Nanobody replacements at the surface of UPF0235 protein A3E80_02770

The target is UPF0235 protein A3E80_02770 from unclassified Chlamydiota, or possibly one domain of it: MRHFRGQVVIDKEDLVVKVAPNASKNEIIGWREGILCVRIKGIPEKGRVNEELIEFLADALDISKSRIEIVSGHTSRIKRLKIQEKNWRDRIK

The starting nanobody is: QVQLQESGGGLVQAGGSLRLSCAASGSISSSDFMGWYRQAPGKQREFVAISDDGGTVYAGSVKGRFTISRDNAKNTVYLQMNSLEPEDTAVYYCNVDTGTYDYWGQGTQVTVSA

Modelled complex:
């Protein structure tokens, strides 16, 4: 189900993200199976993708970067993030 | 082309354990995502555990109880399921995501009785 109101997301505050690095621009592709798929510009190397991802999501959610923490998957293209913002899911379109 | 064959499903009492296996035929890169998803009756399919060469992510509902592992030499991914509960009842699907292509197994039924 790709419709925002009909998208099933498990009762968790964590965000699970699949990252496609080395893109021409940062872009939210959408939700699939409770996972947010994103493209992140730049070459995949230590810390650069993570910093770009956090900055991109903070901007997209209109919150401070300090409210986004990668809690697992620091070296993986699939990551679990904690977001300290009420109703953050409503801010992702 | 990649073909996926799941095994290890079945009926188990609550508190029990099962180990699922999924063998992939064809070329799989160690950097491809391999993982498990599940679909309970009347619900949408949800991710359970996903692994690539950099790490693993679990759904919150299974963290601490389920463990994914992979044997890249055998192109096989496993799901060890411990402390099973009736809400774990579902068809479990193996998945390989190459970034370009998305391959799915036919699924294996896991039923956890009270």
């Amino acid at each position: 189900m790709r419709h925002f109101r009909g998208q099933v997301v498990i009762d968790k505050e964590d965000l699970v993200v699949k990252v496609a690095p080395n893109a021409s621009k940062n872009e939210i592709i959408g939700w699939r199976e409770g996972i947010l798929c994103v493209r992140i510009k730049g070459i995949p190397e230590k810390g650069r993708v993570n910093e770009e991802l956090i900055e991109f999501l903070a901007d997209a959610l209109d919150i401070s970067k300090s409210r986004i923490e990668i809690v697992s998957g620091h070296t993986s293209r699939i990551k679990r993030l904690k977001i300290q913002e009420k109703n953050w899911r409503d801010r992702i379109k | 082309q990649v073909q996926l064959q799941e095994s290890g499903g079945g009926l188990v009492q609550a508190g029990g354990s099962l180990r699922l296996s999924c063998a992939a035929s064809g070329s799989i890169s160690s950097s491809d995502f391999m993982g498990w998803y599940r679909q309970a009756p009347g619900k949408q399919r949800e991710f359970v555990a996903i692994s690539d060469d950099g790490g693993t992510v679990y759904a919150g509902s299974v963290k601490g109880r389920f463990t994914i592992s992979r044997d890249n030499a055998k192109n096989t991914v496993y799901l060890q399921m411990n402390s099973l509960e009736p809400e774990d009842t579902a068809v479990y699907y193996c998945n390989v995501d190459t970034g370009t292509y998305d391959y799915w197994g036919q699924g294996t039924q896991v039923t956890v009785s009270a």

The site spans target strands carrying Val16, Lys18, Ile35 and Ile78 to Arg80, and loops carrying Glu33 and Thr75 to Arg77. It thus combines hydrophobic side chains with charged ones, mostly positive. Numbering runs sequentially along each chain, without an antibody scheme. All structures and binding effects described here are computed, not measured.

What happens when the nanobody's CDR2 takes the replacement Asp52 to Asn?

Prediction: Predicted binding is far weaker than for the starting design. Asp52 hydrogen-bonds to target Ser76 and the Arg77 backbone, and forms a salt bridge with Arg77. Asparagine has a similar shape without the charge, but the variant cannot be placed reliably, leaving the cause uncertain.

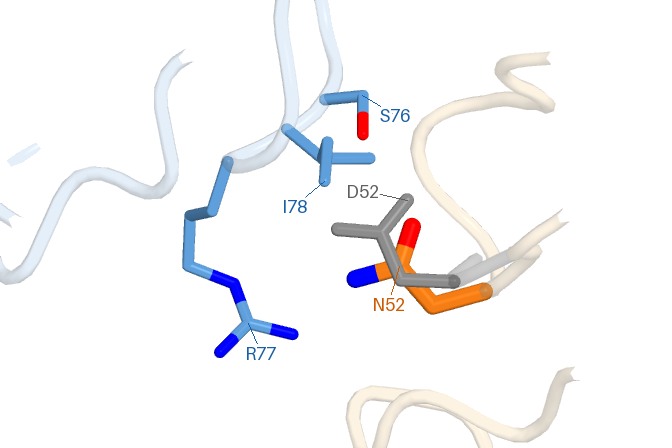
Asp52 to Asn is overlaid on the earlier pose, with the old side chain gray, the new one orange, and target Ser76, Arg77 and Ile78 blue. In every panel, a dashed line is a polar contact in that particular model; some don't hold up in repeat predictions, and the text doesn't count them.

How does Asp52 to Arg fare?

Prediction: Again, predicted binding is much weaker. No dependable pose emerges, though a long, positive side chain plausibly suits the surroundings of target Arg77 poorly.

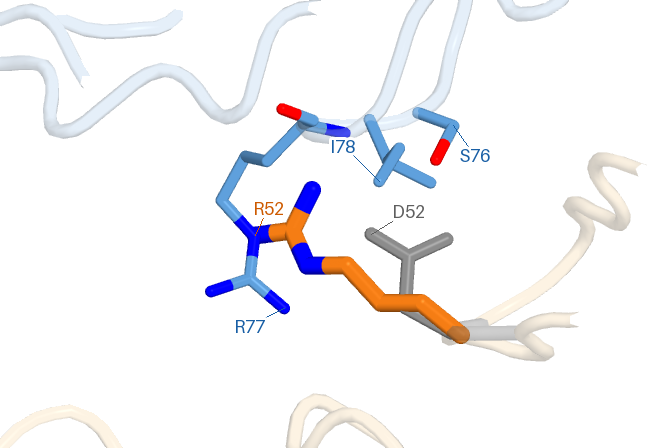
Asp52 to Arg is overlaid on the earlier pose beside target Ser76, Arg77 and Ile78.

What does Ile50 to Val do in CDR2?

Prediction: Predicted binding is stronger, and this variant becomes the running best. Valine is one carbon smaller, yet both residues rest against target Ile78, so the contacts do not explain the gain.

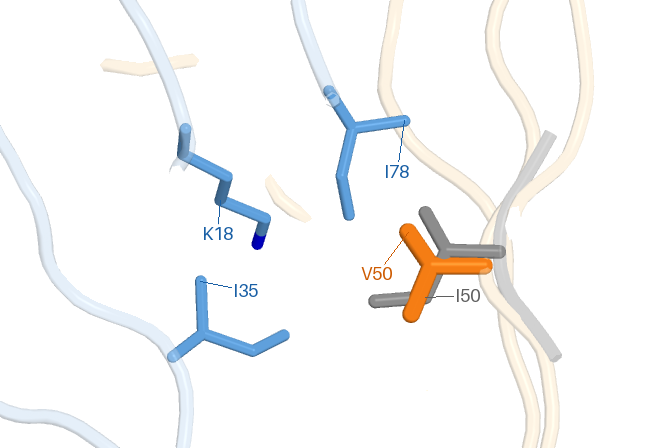
Ile50 to Val appears with target Lys18, Ile35 and Ile78.

With Val50 in place, what follows from Phe33 to Asn in CDR1?

Prediction: The variant has weaker predicted binding. A ring lying against target Lys18, Arg77 and Ile78 gives way to a hydrogen bond with Arg77, while binder Asp52 loses its salt bridge and hydrogen bond to that arginine. The new polar contact apparently cannot compensate.

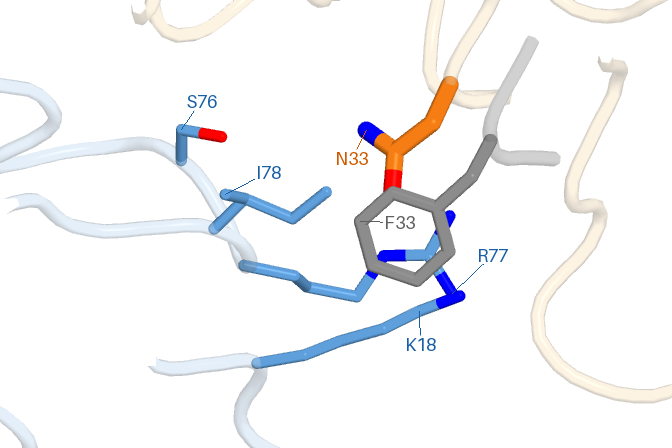
Phe33 to Asn appears with target Lys18, Ser76, Arg77 and Ile78.

What if Ser31 to Asp in CDR1 accompanies Val50 to Glu and Gly54 to Leu in CDR2?

Prediction: Predicted binding becomes far weaker, with no reliable placement. Previously, the backbones of Ser31 and Gly54 hydrogen-bond to target Arg77 and Thr75, respectively, and Val50 touches Ile78. Putting a charge against that hydrophobic residue may be costly, but the three effects cannot be separated.

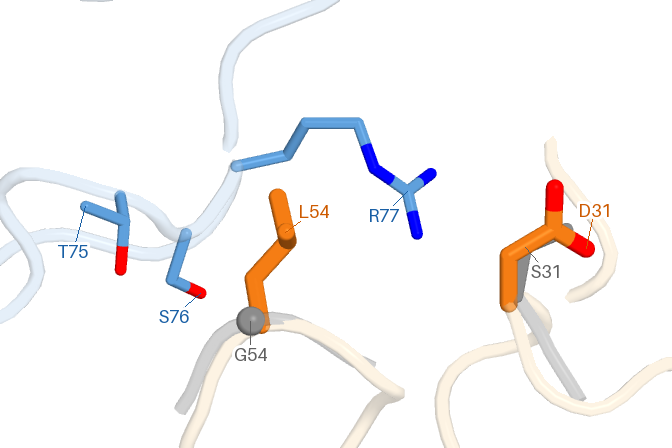
Gly54 to Leu and Ser31 to Asp are overlaid on the earlier pose near target Thr75, Ser76 and Arg77.

How does Asp52 to Val compare with the running best?

Prediction: Its predicted binding is weaker. Valine contacts target Ile78 but gives up aspartate's polar bonds to Ser76 and Arg77, and binder Gly54 loses its hydrogen bond to target Thr75. Hydrophobic contact seems an incomplete substitute along this loop.

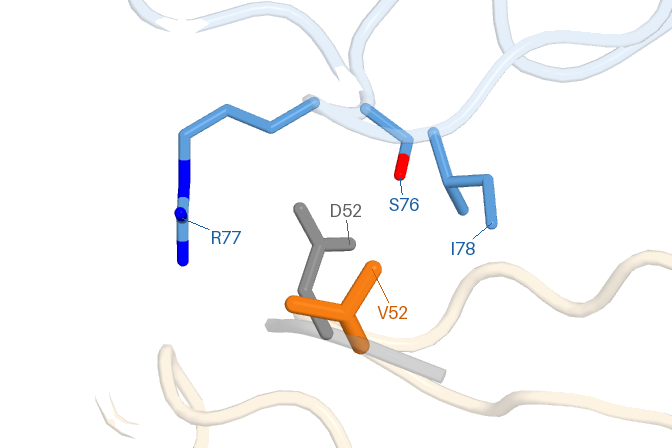
Asp52 to Val appears with target Ser76, Arg77 and Ile78.

In CDR3, what is the effect of Asp97 to Asn?

Prediction: Much weaker predicted binding results, and the pose is uncertain. Asp97 forms salt bridges with target Lys18 and Arg32. A neutral amide of similar size cannot, which suggests that the charge matters.

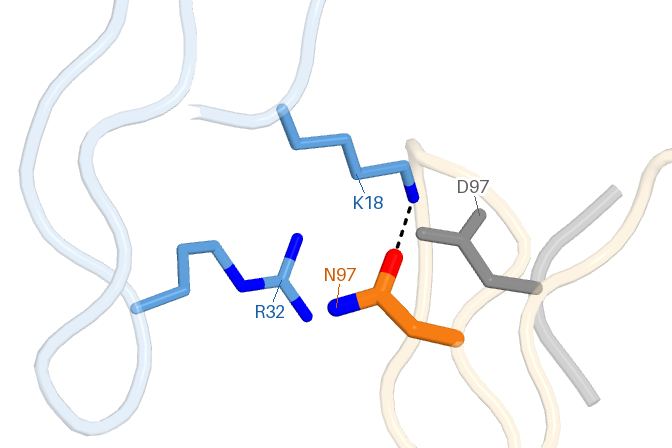
Asp97 to Asn appears with target Lys18 and Arg32.

What comes of combining Asp53 to Ala and Val57 to Thr in CDR2 with Asp97 to Thr?

Prediction: Predicted binding is far weaker, and no trustworthy complex emerges. The variant removes the acids that pair with target Arg77 (Asp53) and with Lys18 and Arg32 (Asp97). It also adds a hydroxyl where Val57 meets target Val16, Ile78, Lys79 and Arg80. Any of these changes could contribute.

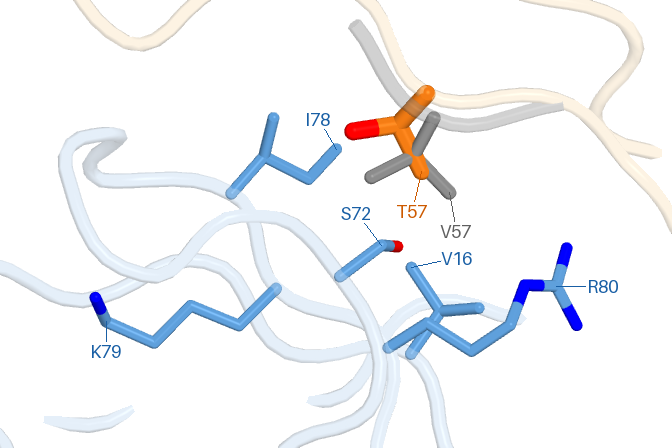
Val57 to Thr is overlaid on the earlier pose near target Val16, Ile78, Lys79 and Arg80.

What about Phe33 to His?

Prediction: This replacement leaves predicted binding much weaker. Histidine's smaller, more polar ring may be a poor partner for target Ile78 and the hydrocarbon stems of Lys18 and Arg77, although there is no reliable pose to confirm this.

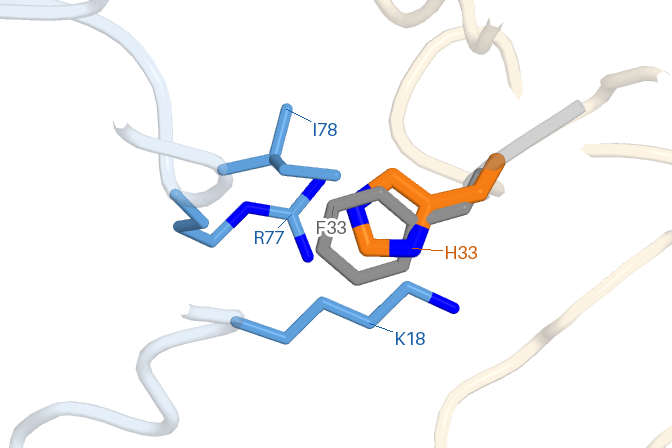
Phe33 to His is overlaid on the earlier pose beside target Lys18, Arg77 and Ile78.

How does the design respond to Tyr58 to Trp in CDR2?

Prediction: Predicted binding is about the same, so Tyr58 stays. Either residue hydrogen-bonds to target Arg80 through its backbone, which may explain the tolerance. Binder Gly54 loses its bond to target Thr75 without evident cost.

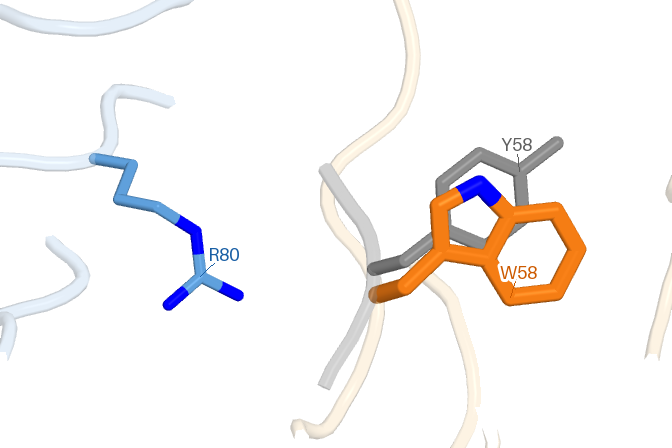
Tyr58 to Trp appears with target Arg80.

What does Asp97 to Glu do?

Prediction: It makes predicted binding weaker. Glutamate lies against target Lys18 and keeps that salt bridge, but loses the one to Arg32. Binder Trp104 also loses contact with target Glu33. With charge preserved, the extra length is the likely difficulty.

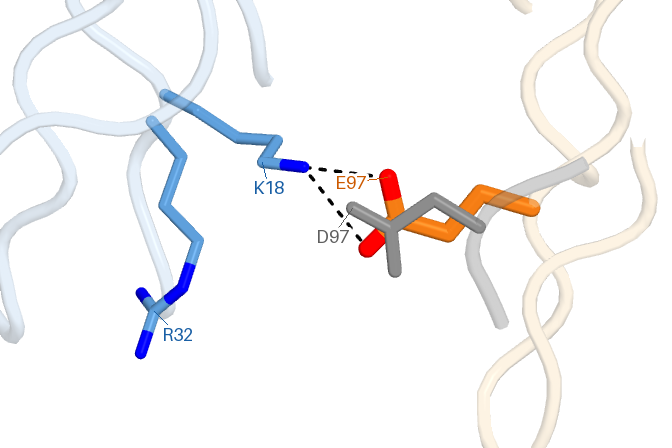
Asp97 to Glu appears with target Lys18 and Arg32.

And Tyr58 to Phe?

Prediction: Predicted binding is essentially unchanged, and the running best stands. The backbone bond to target Arg80 persists, so the tyrosine hydroxyl appears dispensable.

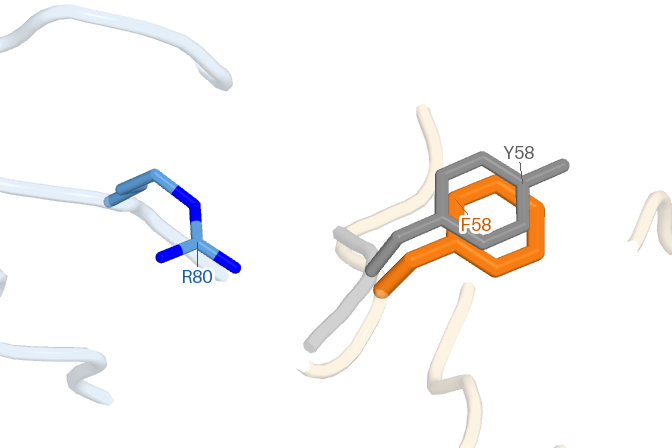
Tyr58 to Phe appears with target Arg80.

What happens with Phe33 to Ser, Val50 to Ile and Val57 to Ala together?

Prediction: Predicted binding is far weaker, with no settled pose. All three positions touch target Ile78 in the running best. Shrinking residues 33 and 57 probably strips away hydrophobic contact, though no single replacement can be blamed.

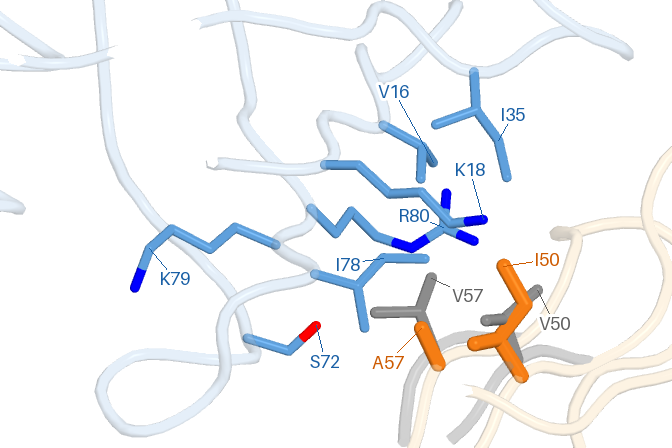
Val57 to Ala and Val50 to Ile are overlaid on the earlier pose near target Val16, Ile35, Ile78 and Arg80.

How does Phe33 to Leu fare?

Prediction: Predicted binding is stronger, and Leu33 joins Val50 in the running best. Leucine keeps the contacts with target Lys18, Arg77 and Ile78, so an aromatic ring seems unnecessary. Target Arg77 gains a salt bridge and a backbone hydrogen bond from binder Asp97, while losing its salt bridge to Asp52 and hydrogen bond to Ser31. A smaller, still hydrophobic residue may allow this favorable exchange.

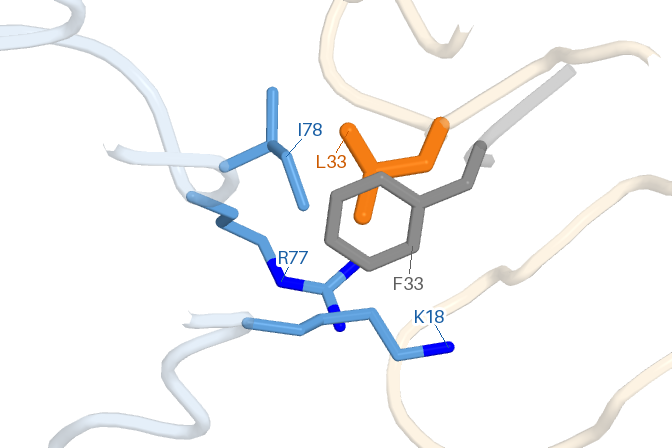
Phe33 to Leu appears with target Lys18, Arg77 and Ile78.

What does Gly54 to Leu do on its own?

Prediction: Predicted binding turns much weaker. Leucine touches target Thr75 and Ser76, but glycine's backbone hydrogen bond to Thr75 disappears. Because the Trp58 variant tolerates losing that bond, added bulk or reduced backbone freedom is the likelier cause.

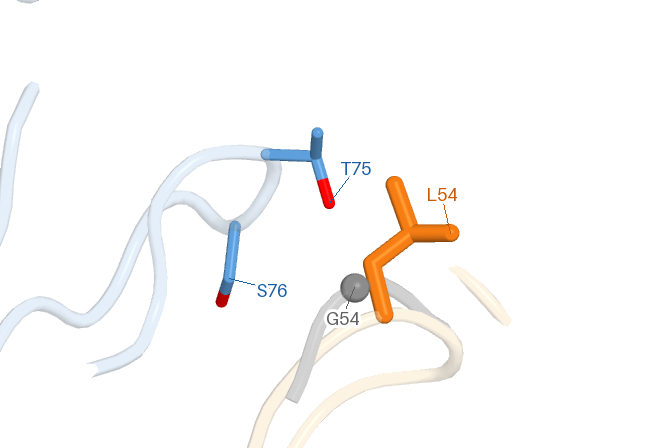
Gly54 to Leu appears with target Thr75 and Ser76.

With Leu33 present, how does Asp97 to Glu compare?

Prediction: Predicted binding is weaker here too. Glutamate retains the salt bridges to target Lys18 and Arg77 but loses the backbone hydrogen bond to Arg77, and binder Trp104 again parts from target Glu33. The shorter acid seems to fit better in both settings.

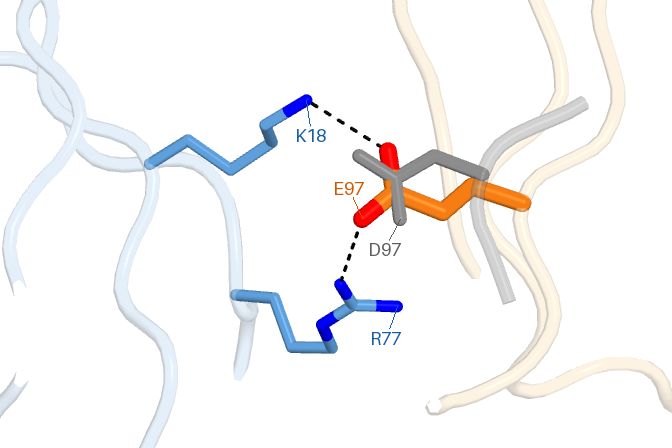
Asp97 to Glu appears with target Lys18 and Arg77.

What follows from Leu33 to Phe and Val57 to Ala, plus Gly99 to Met in CDR3?

Prediction: The combination gives far weaker predicted binding and cannot be positioned with confidence. It undoes the favorable leucine, shortens the side chain facing target Val16 and Ile78, and adds bulk where Gly99 only grazes Arg77. Methionine's own effect remains unknown.

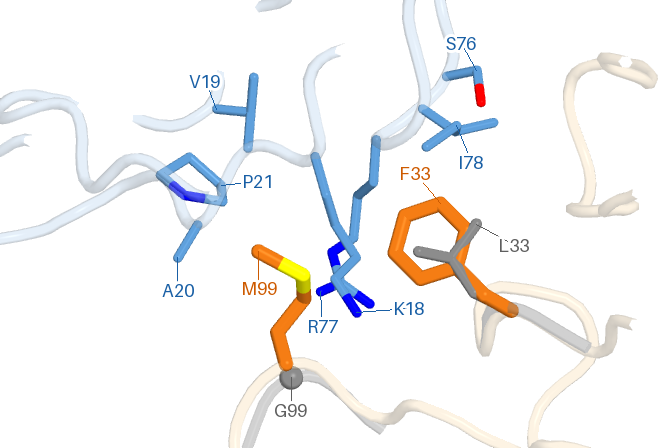
Leu33 to Phe and Gly99 to Met are overlaid on the earlier pose near target Lys18, Pro21, Arg77 and Ile78.

What follows from Ile28 to Val in CDR1, plus Val50 to Ile and Gly99 to Ile?

Prediction: Predicted binding is stronger, and all three replacements enter the running best. Ile99 lies against target Arg77, Ile50 reaches Ile35 as well as Ile78, and residue 28 has no consistent target contact in either form. The added packing may outweigh the loss of the binder's Tyr58 and Trp104 contacts and the approach of its Lys63 to the like-charged target Arg80. Ile99 is a plausible contributor, since valine is favored when position 50 changes alone, but no variant isolates it.

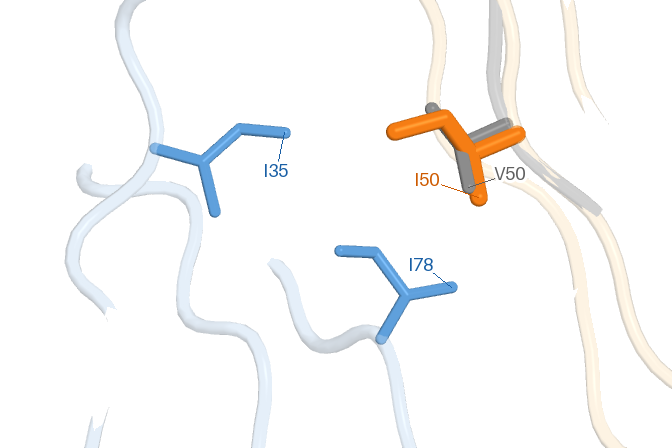
Val50 to Ile appears with target Ile35 and Ile78.

This variant is the overall best, with a confidently modelled interface and far stronger predicted binding than the start. Its net replacements are Ile28 to Val, Phe33 to Leu and Gly99 to Ile.

Its sequence is: QVQLQESGGGLVQAGGSLRLSCAASGSVSSSDLMGWYRQAPGKQREFVAISDDGGTVYAGSVKGRFTISRDNAKNTVYLQMNSLEPEDTAVYYCNVDTITYDYWGQGTQVTVSA

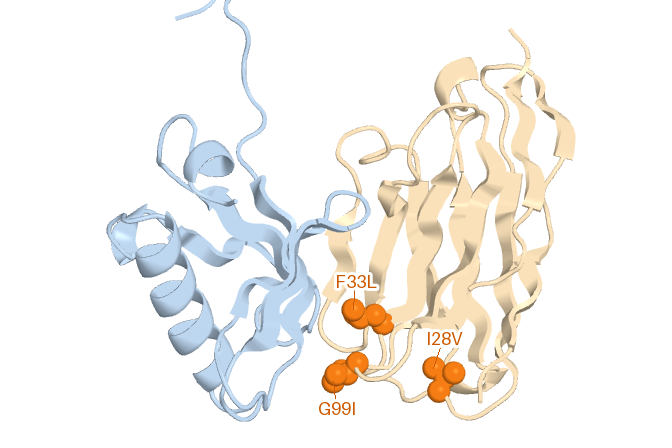
The final complex shows the target pale blue and the binder pale orange, with side chains that differ from the start as orange spheres.

For this target, the predictions favor hydrophobic binder residues over Val16, Ile35, Ile78 and the stems of Lys18 and Arg77: Leu33, Phe47, valine or isoleucine at 50, Val57 and possibly Ile99. Beside these they favor short acids, with Asp52 hydrogen-bonding to the target's Ser76 and Arg77 loop and Asp97 pairing with its Lys18 and Arg77. Framework Tyr37 and Arg45 meet target Glu33, although they, like Phe47, are never varied. Binder position 58 tolerates other aromatic rings. The changes to avoid, on these predictions, are polar residues at 33, a bulky replacement for Gly54, exchanging Asp52, and neutralizing or lengthening Asp97.